# Substitutions in a minibinder against a bacterial PIN family protein

The target is a putative bacterial toxin-antitoxin system toxin component of the PIN family.

Target sequence: MHVVLGTNVVVSGILSPTGPPGRLLDLVMDETLQLVVESRILQDYLEVLLRPRFALPEAAVIRLVDNLEDLAIQVLADPWPHPLPDPDDAVFLATAKAGMALLAAGNIAHFPPALRGTIEVLKPRDLINRLDRDELA

Starting binder sequence: MSFREKLKAKYEAAKELLEELKKYDHPWAQFYVEVAEDYLEKFPEKAEDDDGDDDEELEELLEKALEDLENAAVVLKRFEERRRRRQ

Structure prediction before any mutation:
Amino acid sequence: MHVVLGTNVVVSGILSPTGPPGRLLDLVMDETLQLVVESRILQDYLEVLLRPRFALPEAAVIRLVDNLEDLAIQVLADPWPHPLPDPDDAVFLATAKAGMALLAAGNIAHFPPALRGTIEVLKPRDLINRLDRDELA
Amino acid sequence: MSFREKLKAKYEAAKELLEELKKYDHPWAQFYVEVAEDYLEKFPEKAEDDDGDDDEELEELLEKALEDLENAAVVLKRFEERRRRRQ
Repeated sequence: MHVVLGTNVVVSGILSPTGPPGRLLDLVMDETLQLVVESRILQDYLEVLLRPRFALPEAAVIRLVDNLEDLAIQVLADPWPHPLPDPDDAVFLATAKAGMALLAAGNIAHFPPALRGTIEVLKPRDLINRLDRDELA
Repeated sequence: MSFREKLKAKYEAAKELLEELKKYDHPWAQFYVEVAEDYLEKFPEKAEDDDGDDDEELEELLEKALEDLENAAVVLKRFEERRRRRQ
């Protein structure tokens, strides 16, 4: 399964590894989920994790993002054809399309059904629940 | 044992745990080890003044470091459990 992770999912998983975002990061790190990225998404992970309020060491953040890049399929995404409530979110949909991936995002309201085309957008908990059902089956 | 002496003993125990967790080659766990190390590196500098006014700050540094070491341990435990299931 190919997945694009919203930046809030990565940040939430790093800050609190026991919840659904952290479980998704576990599955990405062991390559059970195939992470798909684009250079602007990697840059966004780095920039947000380095915000002063998180008080994270720069070298540690750089190494973590480098590891995500090494695990990921990197794609070249065409511009998204629809304006979104937050224009900075367009790259996540465009990357998901280019990588034939779903998008895991905590802020679902930022991806209205009318504006996300055929891209499936799930909250971390909902994706984890889907994966748990498939394992039990 | 004085409060400052208890803090120094806790610091040494946290350093031992840090060195043990460093042995694992797991990028996400090592992220938390590095964050914890950053907190622990501040402890000797703050403890040099040897006045009691810094004791709460020193205790906070240790609590933050140990929280990150626990996060590293959580990540490693889940990784080891998944490896056993796949083998």

Structures and outcomes alike come from a model's predictions, with nothing measured in a laboratory.

## 1. Positions 82 and 86

Changing binder Arg82 to Gly and Arg86 to Met is predicted to impair binding. In helix 3, Arg82 forms salt bridges with target Asp26 and Asp30, while Arg86 pairs with Asp30 and hydrogen-bonds to Thr32. Neither replacement holds a contact, suggesting that this acidic patch favors positive partners. The starting design stays.

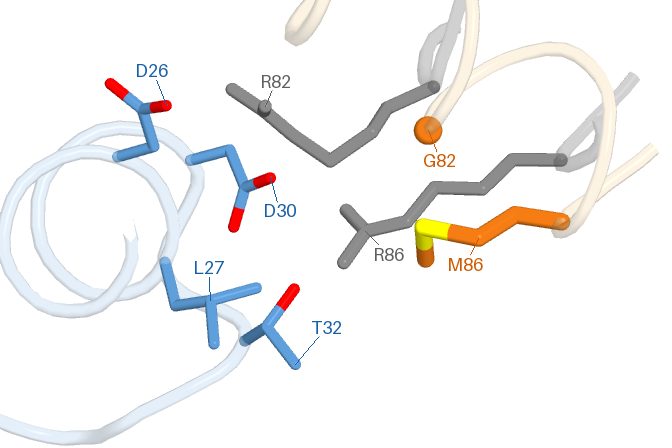
Arg82 to Gly and Arg86 to Met, with old side chains gray, new ones orange, and target Asp26, Asp30 and Thr32 blue. Throughout, dashed lines are the polar contacts of just the one model drawn; the discussion ignores those that don't recur across predictions.

## 2. Positions 31 and 78

Substituting Phe31 to Val and Arg78 to Tyr leaves predicted binding about the same. In helix 2, valine keeps target Ala60 and Leu64 but no longer reaches Ile14, Leu56 or Val61. Tyr78 gives up bonds to target Pro17 and Asp26, although a new salt bridge from binder Lys77 to Asp26 may compensate. Neither substitution is kept.

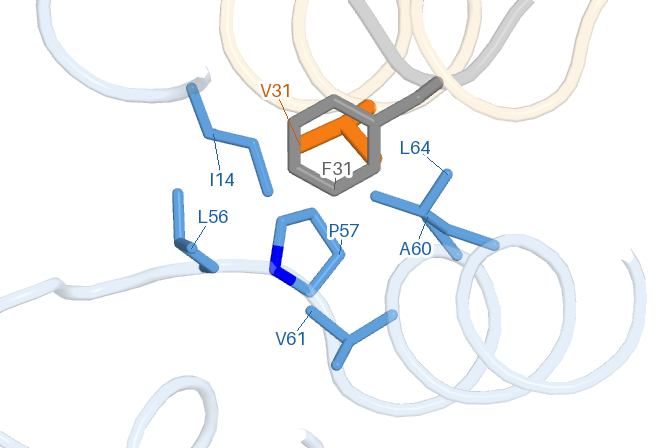
Phe31 to Val, with target Ile14, Leu56, Ala60, Val61 and Leu64.

## 3. Positions 28 and 75

Together, Trp28 to Leu and Val75 to Leu are predicted to improve binding. Leu28 retains target Leu25, Asp26 and Met29 while shedding Ile14, Pro17 and Gly22. Leu75 rests against target Asp26, which valine only grazed, and binder Arg78 loses its salt bridge there. Redistributing bulk between the helices may give a better fit. This candidate becomes the best design so far.

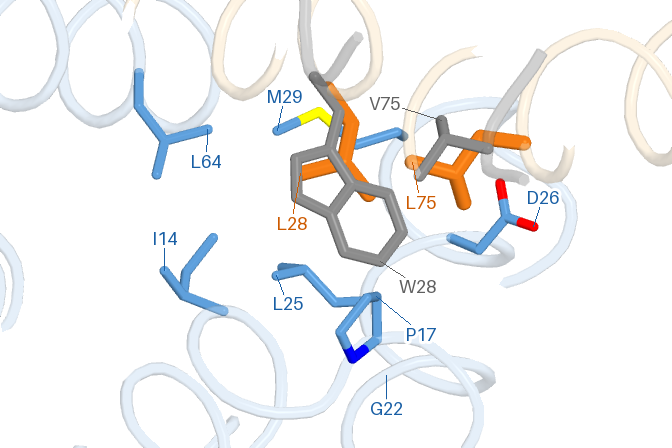
Trp28 to Leu and Val75 to Leu, with target Pro17, Leu25, Asp26 and Met29.

## 4. Positions 27 and 79

A candidate with Pro27 to Ala and Phe79 to Lys is predicted to improve binding. Alanine touches target Asn67 as proline did, while lysine only brushes target Asp30, where phenylalanine lay. The contacts offer little explanation, though a positive charge may suit the acidic surroundings. Both substitutions carry forward.

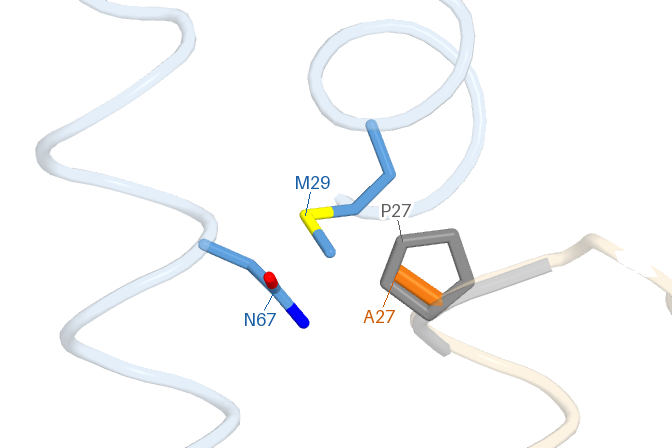
Pro27 to Ala, with target Met29 and Asn67.

## 5. Positions 39 and 71

Pairing Tyr39 to Leu with Asn71 to Met is predicted to impair binding. Position 39 loses only a marginal contact with target Ala55, and position 71 meets target Pro17 either way. These small differences do not explain the result, and the pair is dropped.

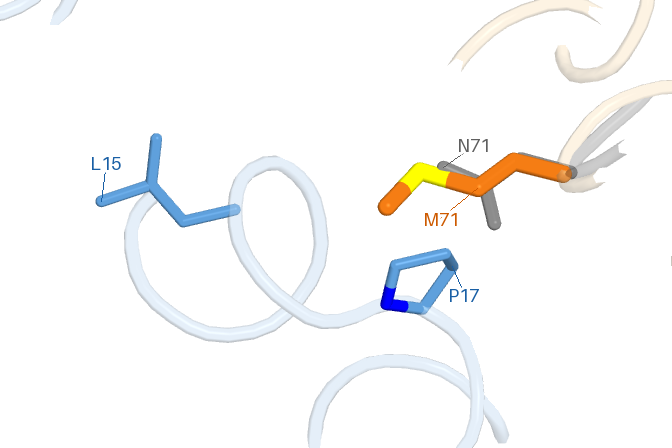
Asn71 to Met, with target Leu15 and Pro17.

## 6. Position 82

On its own, Arg82 to Phe is predicted to impair binding. Arginine lies against target Leu27 and pairs with Asp26 and Asp30, whereas the uncharged ring merely grazes Glu135. Lost charge pairing is the likely cause, even though binder Lys79 picks up a salt bridge to Asp30. Arg82 stays.

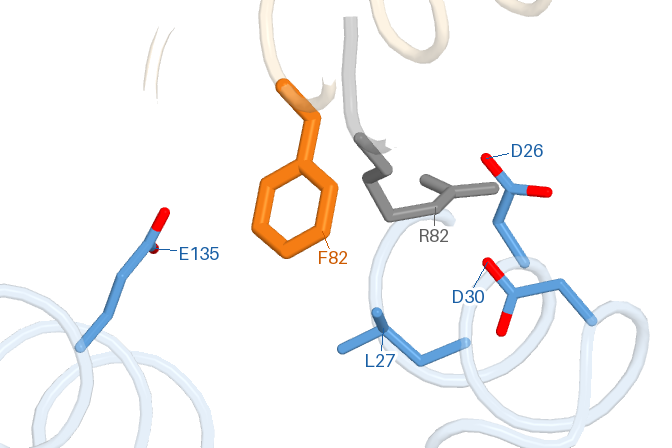
Arg82 to Phe, with target Asp26, Leu27, Asp30 and Glu135.

## 7. Positions 27 and 35

Introducing Ala27 to Trp and Val35 to Trp is predicted to impair binding. Trp27 extends beyond target Asn67 to Met29, Leu64, Leu68 and Leu71, and Trp35 adds target Leu56 to Pro57. However, binder Leu28, Glu34 and Arg82 each lose a contact, so the large rings may disturb the surrounding fit. Neither is retained.

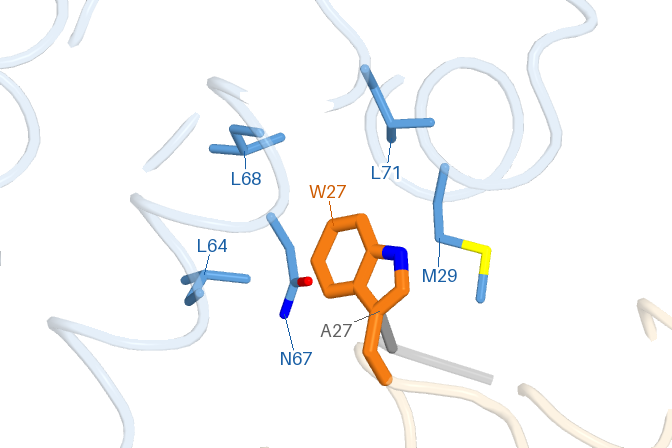
Ala27 to Trp, with target Met29, Leu64, Asn67, Leu68 and Leu71.

## 8. Position 35

The single substitution Val35 to Ala is predicted to impair binding. Alanine still touches target Pro57, but binder Glu34 loses its packing against target Arg63. Valine's branched side chain probably fills this space better, and it remains.

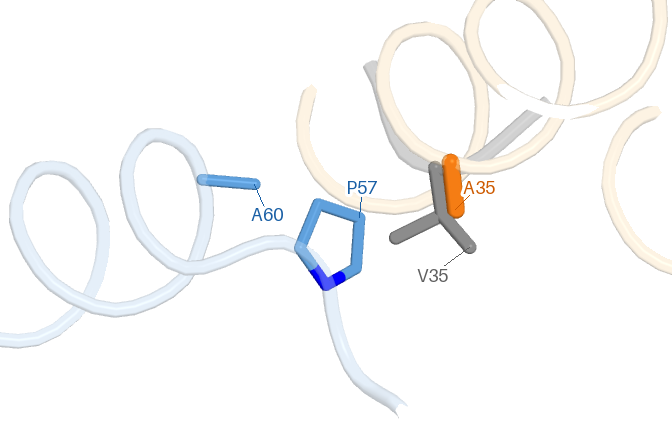
Val35 to Ala, with target Pro57 and Ala60.

## 9. Positions 34 and 75

Glu34 to Ile, combined with Leu75 to Tyr, is predicted to impair binding. Isoleucine stays against target Ala60 and Arg63 but cannot form glutamate's salt bridge with the latter. Tyr75 keeps target Asp26 and adds Pro17. The lost charge pair may outweigh the added contact, and the candidate is set aside.

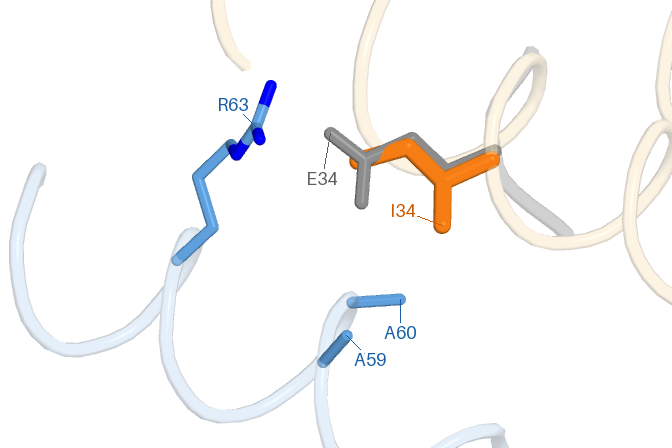
Glu34 to Ile, with target Ala59, Ala60 and Arg63.

## 10. Positions 27 and 34

This candidate carries Ala27 to Gln and Glu34 to Phe and is predicted to impair binding. Position 27 shifts from target Asn67 to Met29, while Phe34 lies on target Ala59 and Ala60 without the Arg63 salt bridge. Binder Arg78 also approaches the like-charged target Arg23. Either electrostatic change could contribute, and the best design so far stands.

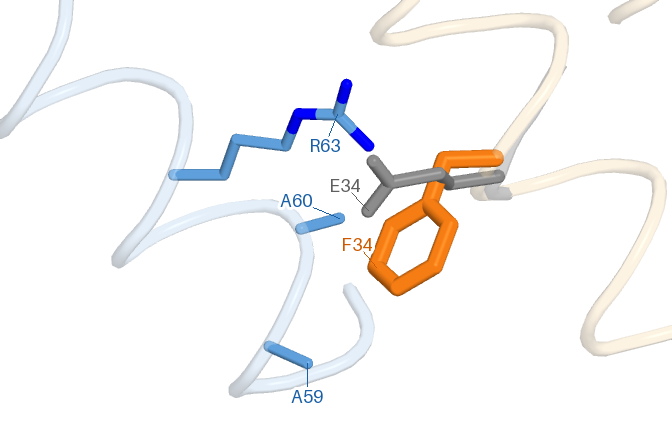
Glu34 to Phe, with target Ala59, Ala60 and Arg63.

## 11. Positions 32 and 82

Changing Tyr32 to Ala and Arg82 to Lys is predicted to impair binding severely. Tyrosine hydrogen-bonds to the backbone of target Gly13 and Ile14 and nestles against Ile14 and Pro17, none of which alanine preserves. Lys82 keeps the salt bridge to target Asp30 and bonds to Thr32, but loses Asp26 and Leu27. Both losses plausibly matter, and neither substitution is kept.

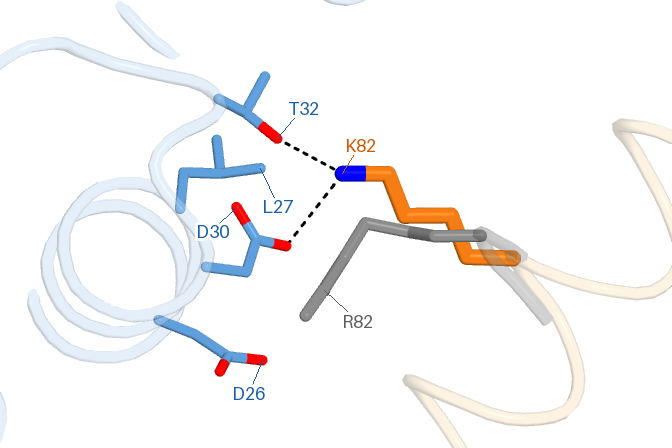
Arg82 to Lys, with target Asp26, Leu27, Asp30 and Thr32.

## 12. Positions 32 and 75

Made together, Tyr32 to Glu and Leu75 to Met are predicted to impair binding greatly. Glutamate scarcely reaches target Ile14 and Pro17 and lacks the backbone hydrogen bonds, while position 75 moves from target Asp26 to Pro17. A second large decline without Tyr32 points to its importance, although neither candidate isolates it. The pair is discarded.

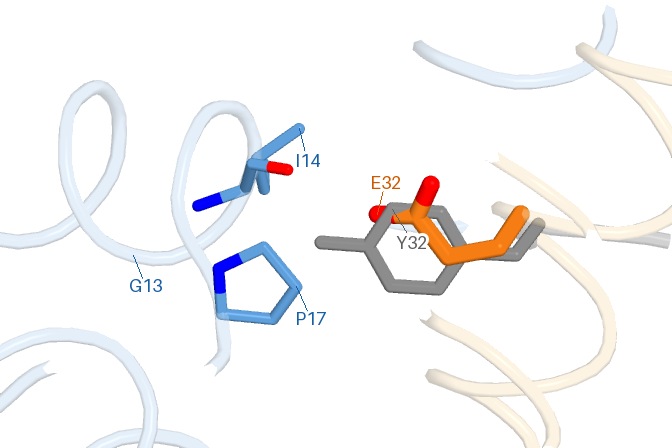
Tyr32 to Glu, with target Gly13, Ile14 and Pro17.

## 13. Position 38

Asp38 to Glu is predicted to impair binding. Both side chains carry the same charge and sit against target Pro57, so the contacts leave the result unexplained. The extra methylene may simply fit less well. Asp38 is retained.

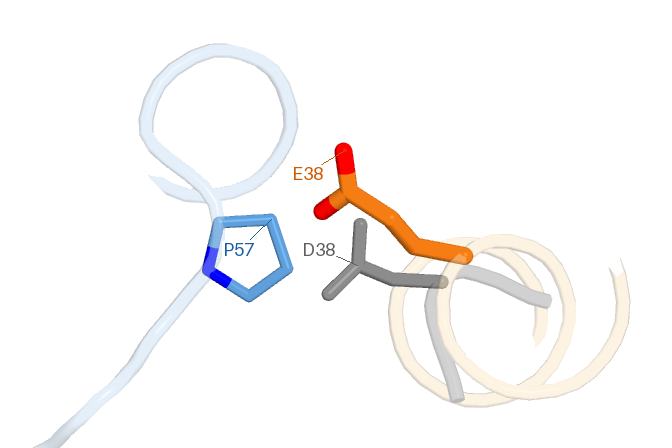
Asp38 to Glu, with target Pro57.

## 14. Positions 27 and 31

Combining Ala27 to Gln with Phe31 to Met is predicted to impair binding sharply. Beforehand, Ala27 touches target Asn67 and Phe31 fills the hydrophobic patch around target Ile14 and Leu64. The altered binder cannot be placed reliably on the target, so its contacts cannot be interpreted. It is not carried forward.

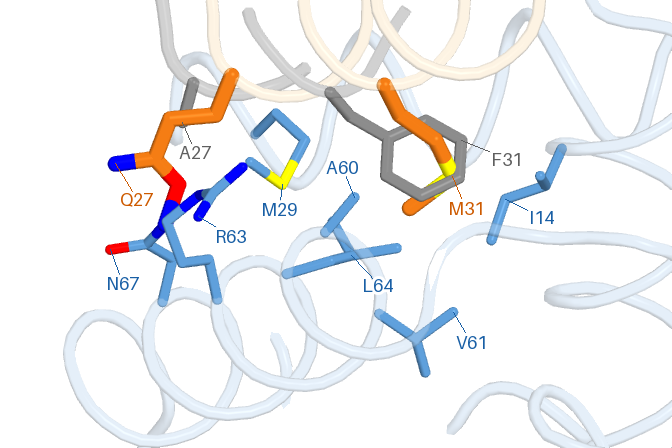
Ala27 to Gln and Phe31 to Met, with target Ile14, Met29, Leu64 and Asn67.

## 15. Position 74

By itself, Val74 to Tyr is predicted to improve binding. Valine has no lasting target contact, whereas tyrosine reaches from helix 3 to Thr18 in a target loop. This added packing seems to outweigh changes at binder Arg78, which loses its hydrogen bond to the target Pro17 backbone and nears the positive Arg23. The candidate becomes the best design so far.

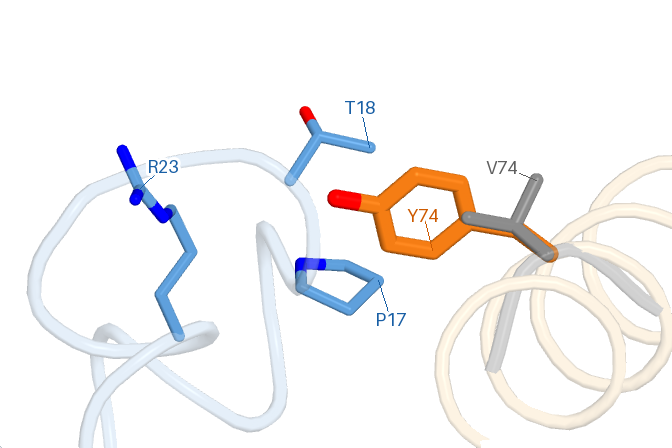
Val74 to Tyr, with target Pro17, Thr18 and Arg23.

## 16. Positions 31 and 85

A candidate bearing Phe31 to Met and Arg85 to Met is predicted to impair binding severely. Met31 keeps target Ile14, Ala60 and Leu64 but misses Leu56 and Val61, and Met85 forfeits a salt bridge to target Glu135. Binder Tyr32 also loses part of its hold on target Gly13 and Ile14. The decline may reflect these combined losses, and both substitutions are dropped.

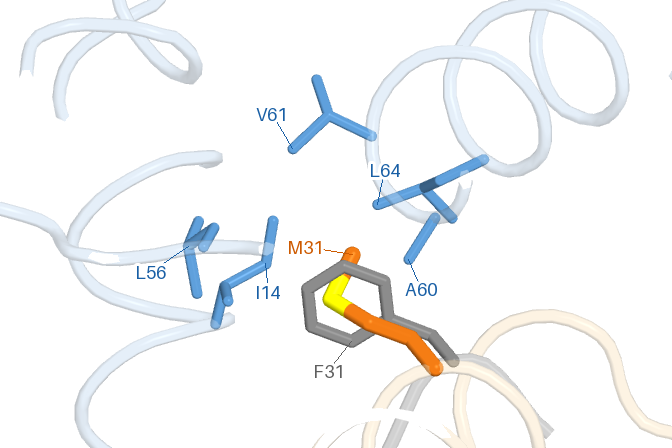
Phe31 to Met, with target Ile14, Leu56, Ala60, Val61 and Leu64.

## 17. Positions 31 and 74

Phe31 to Met, alongside Tyr74 to Asp, is predicted to impair binding. Here methionine reaches the same target residues as phenylalanine, but Asp74 loses target Thr18 and binder Tyr32 again loses its hydrogen bond to target Gly13. Either substitution could be responsible, and neither is kept.

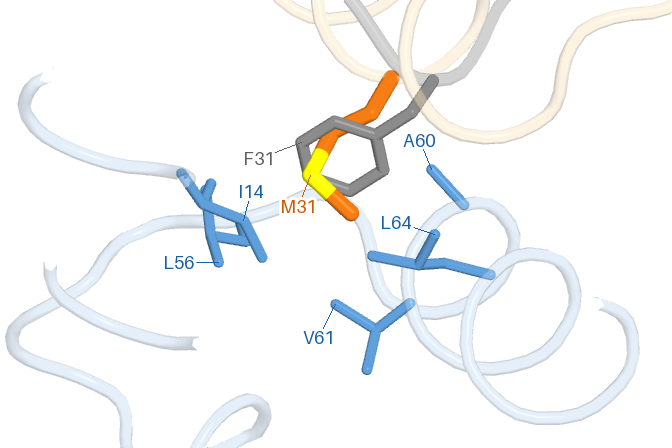
Phe31 to Met, with target Ile14, Leu56, Ala60, Val61 and Leu64.

## The resulting design and the target's preferences

Candidate 15 is the best overall, with predicted binding far better than the starting design's. It carries Pro27 to Ala, Trp28 to Leu, Val74 to Tyr, Val75 to Leu and Phe79 to Lys.

Final binder sequence: MSFREKLKAKYEAAKELLEELKKYDHALAQFYVEVAEDYLEKFPEKAEDDDGDDDEELEELLEKALEDLENAAYLLKRKEERRRRRQ

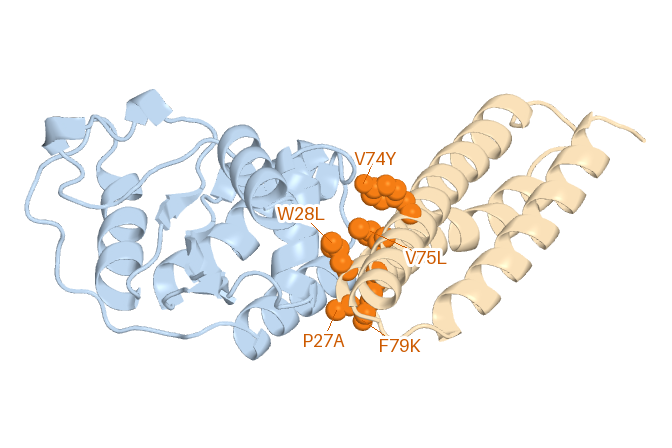
The final complex, with the target pale blue, the binder pale orange and side chains that differ from the start as orange spheres.

On binder helix 2, the predictions favor Tyr32, which combines ring packing with hydrogen bonds to the target backbone at Gly13 and Ile14. Phe31 suits the adjacent hydrophobic patch, although valine is tolerated in one pairing. Moderately sized Val35 and Asp38 suit target Pro57, and acidic Glu34 complements target Arg63. Small Ala27 and aliphatic Leu28 are also favored, on evidence from paired substitutions only.

On helix 3, the predictions favor aromatic Tyr74 against target Thr18 and positive Arg82 between target Asp26 and Asp30. Paired substitutions also support Leu75 beside target Asp26, Lys79 near Asp30, Arg85 opposite Glu135 and Arg86 at Thr32.

The predictions argue against removing Tyr32 or neutralizing the charges at binder positions 34 and 82, and every candidate with Met31 fares worse. Bulk alone is no guide: tryptophans at binder positions 27 and 35 touch more of the target, yet together are predicted to impair binding.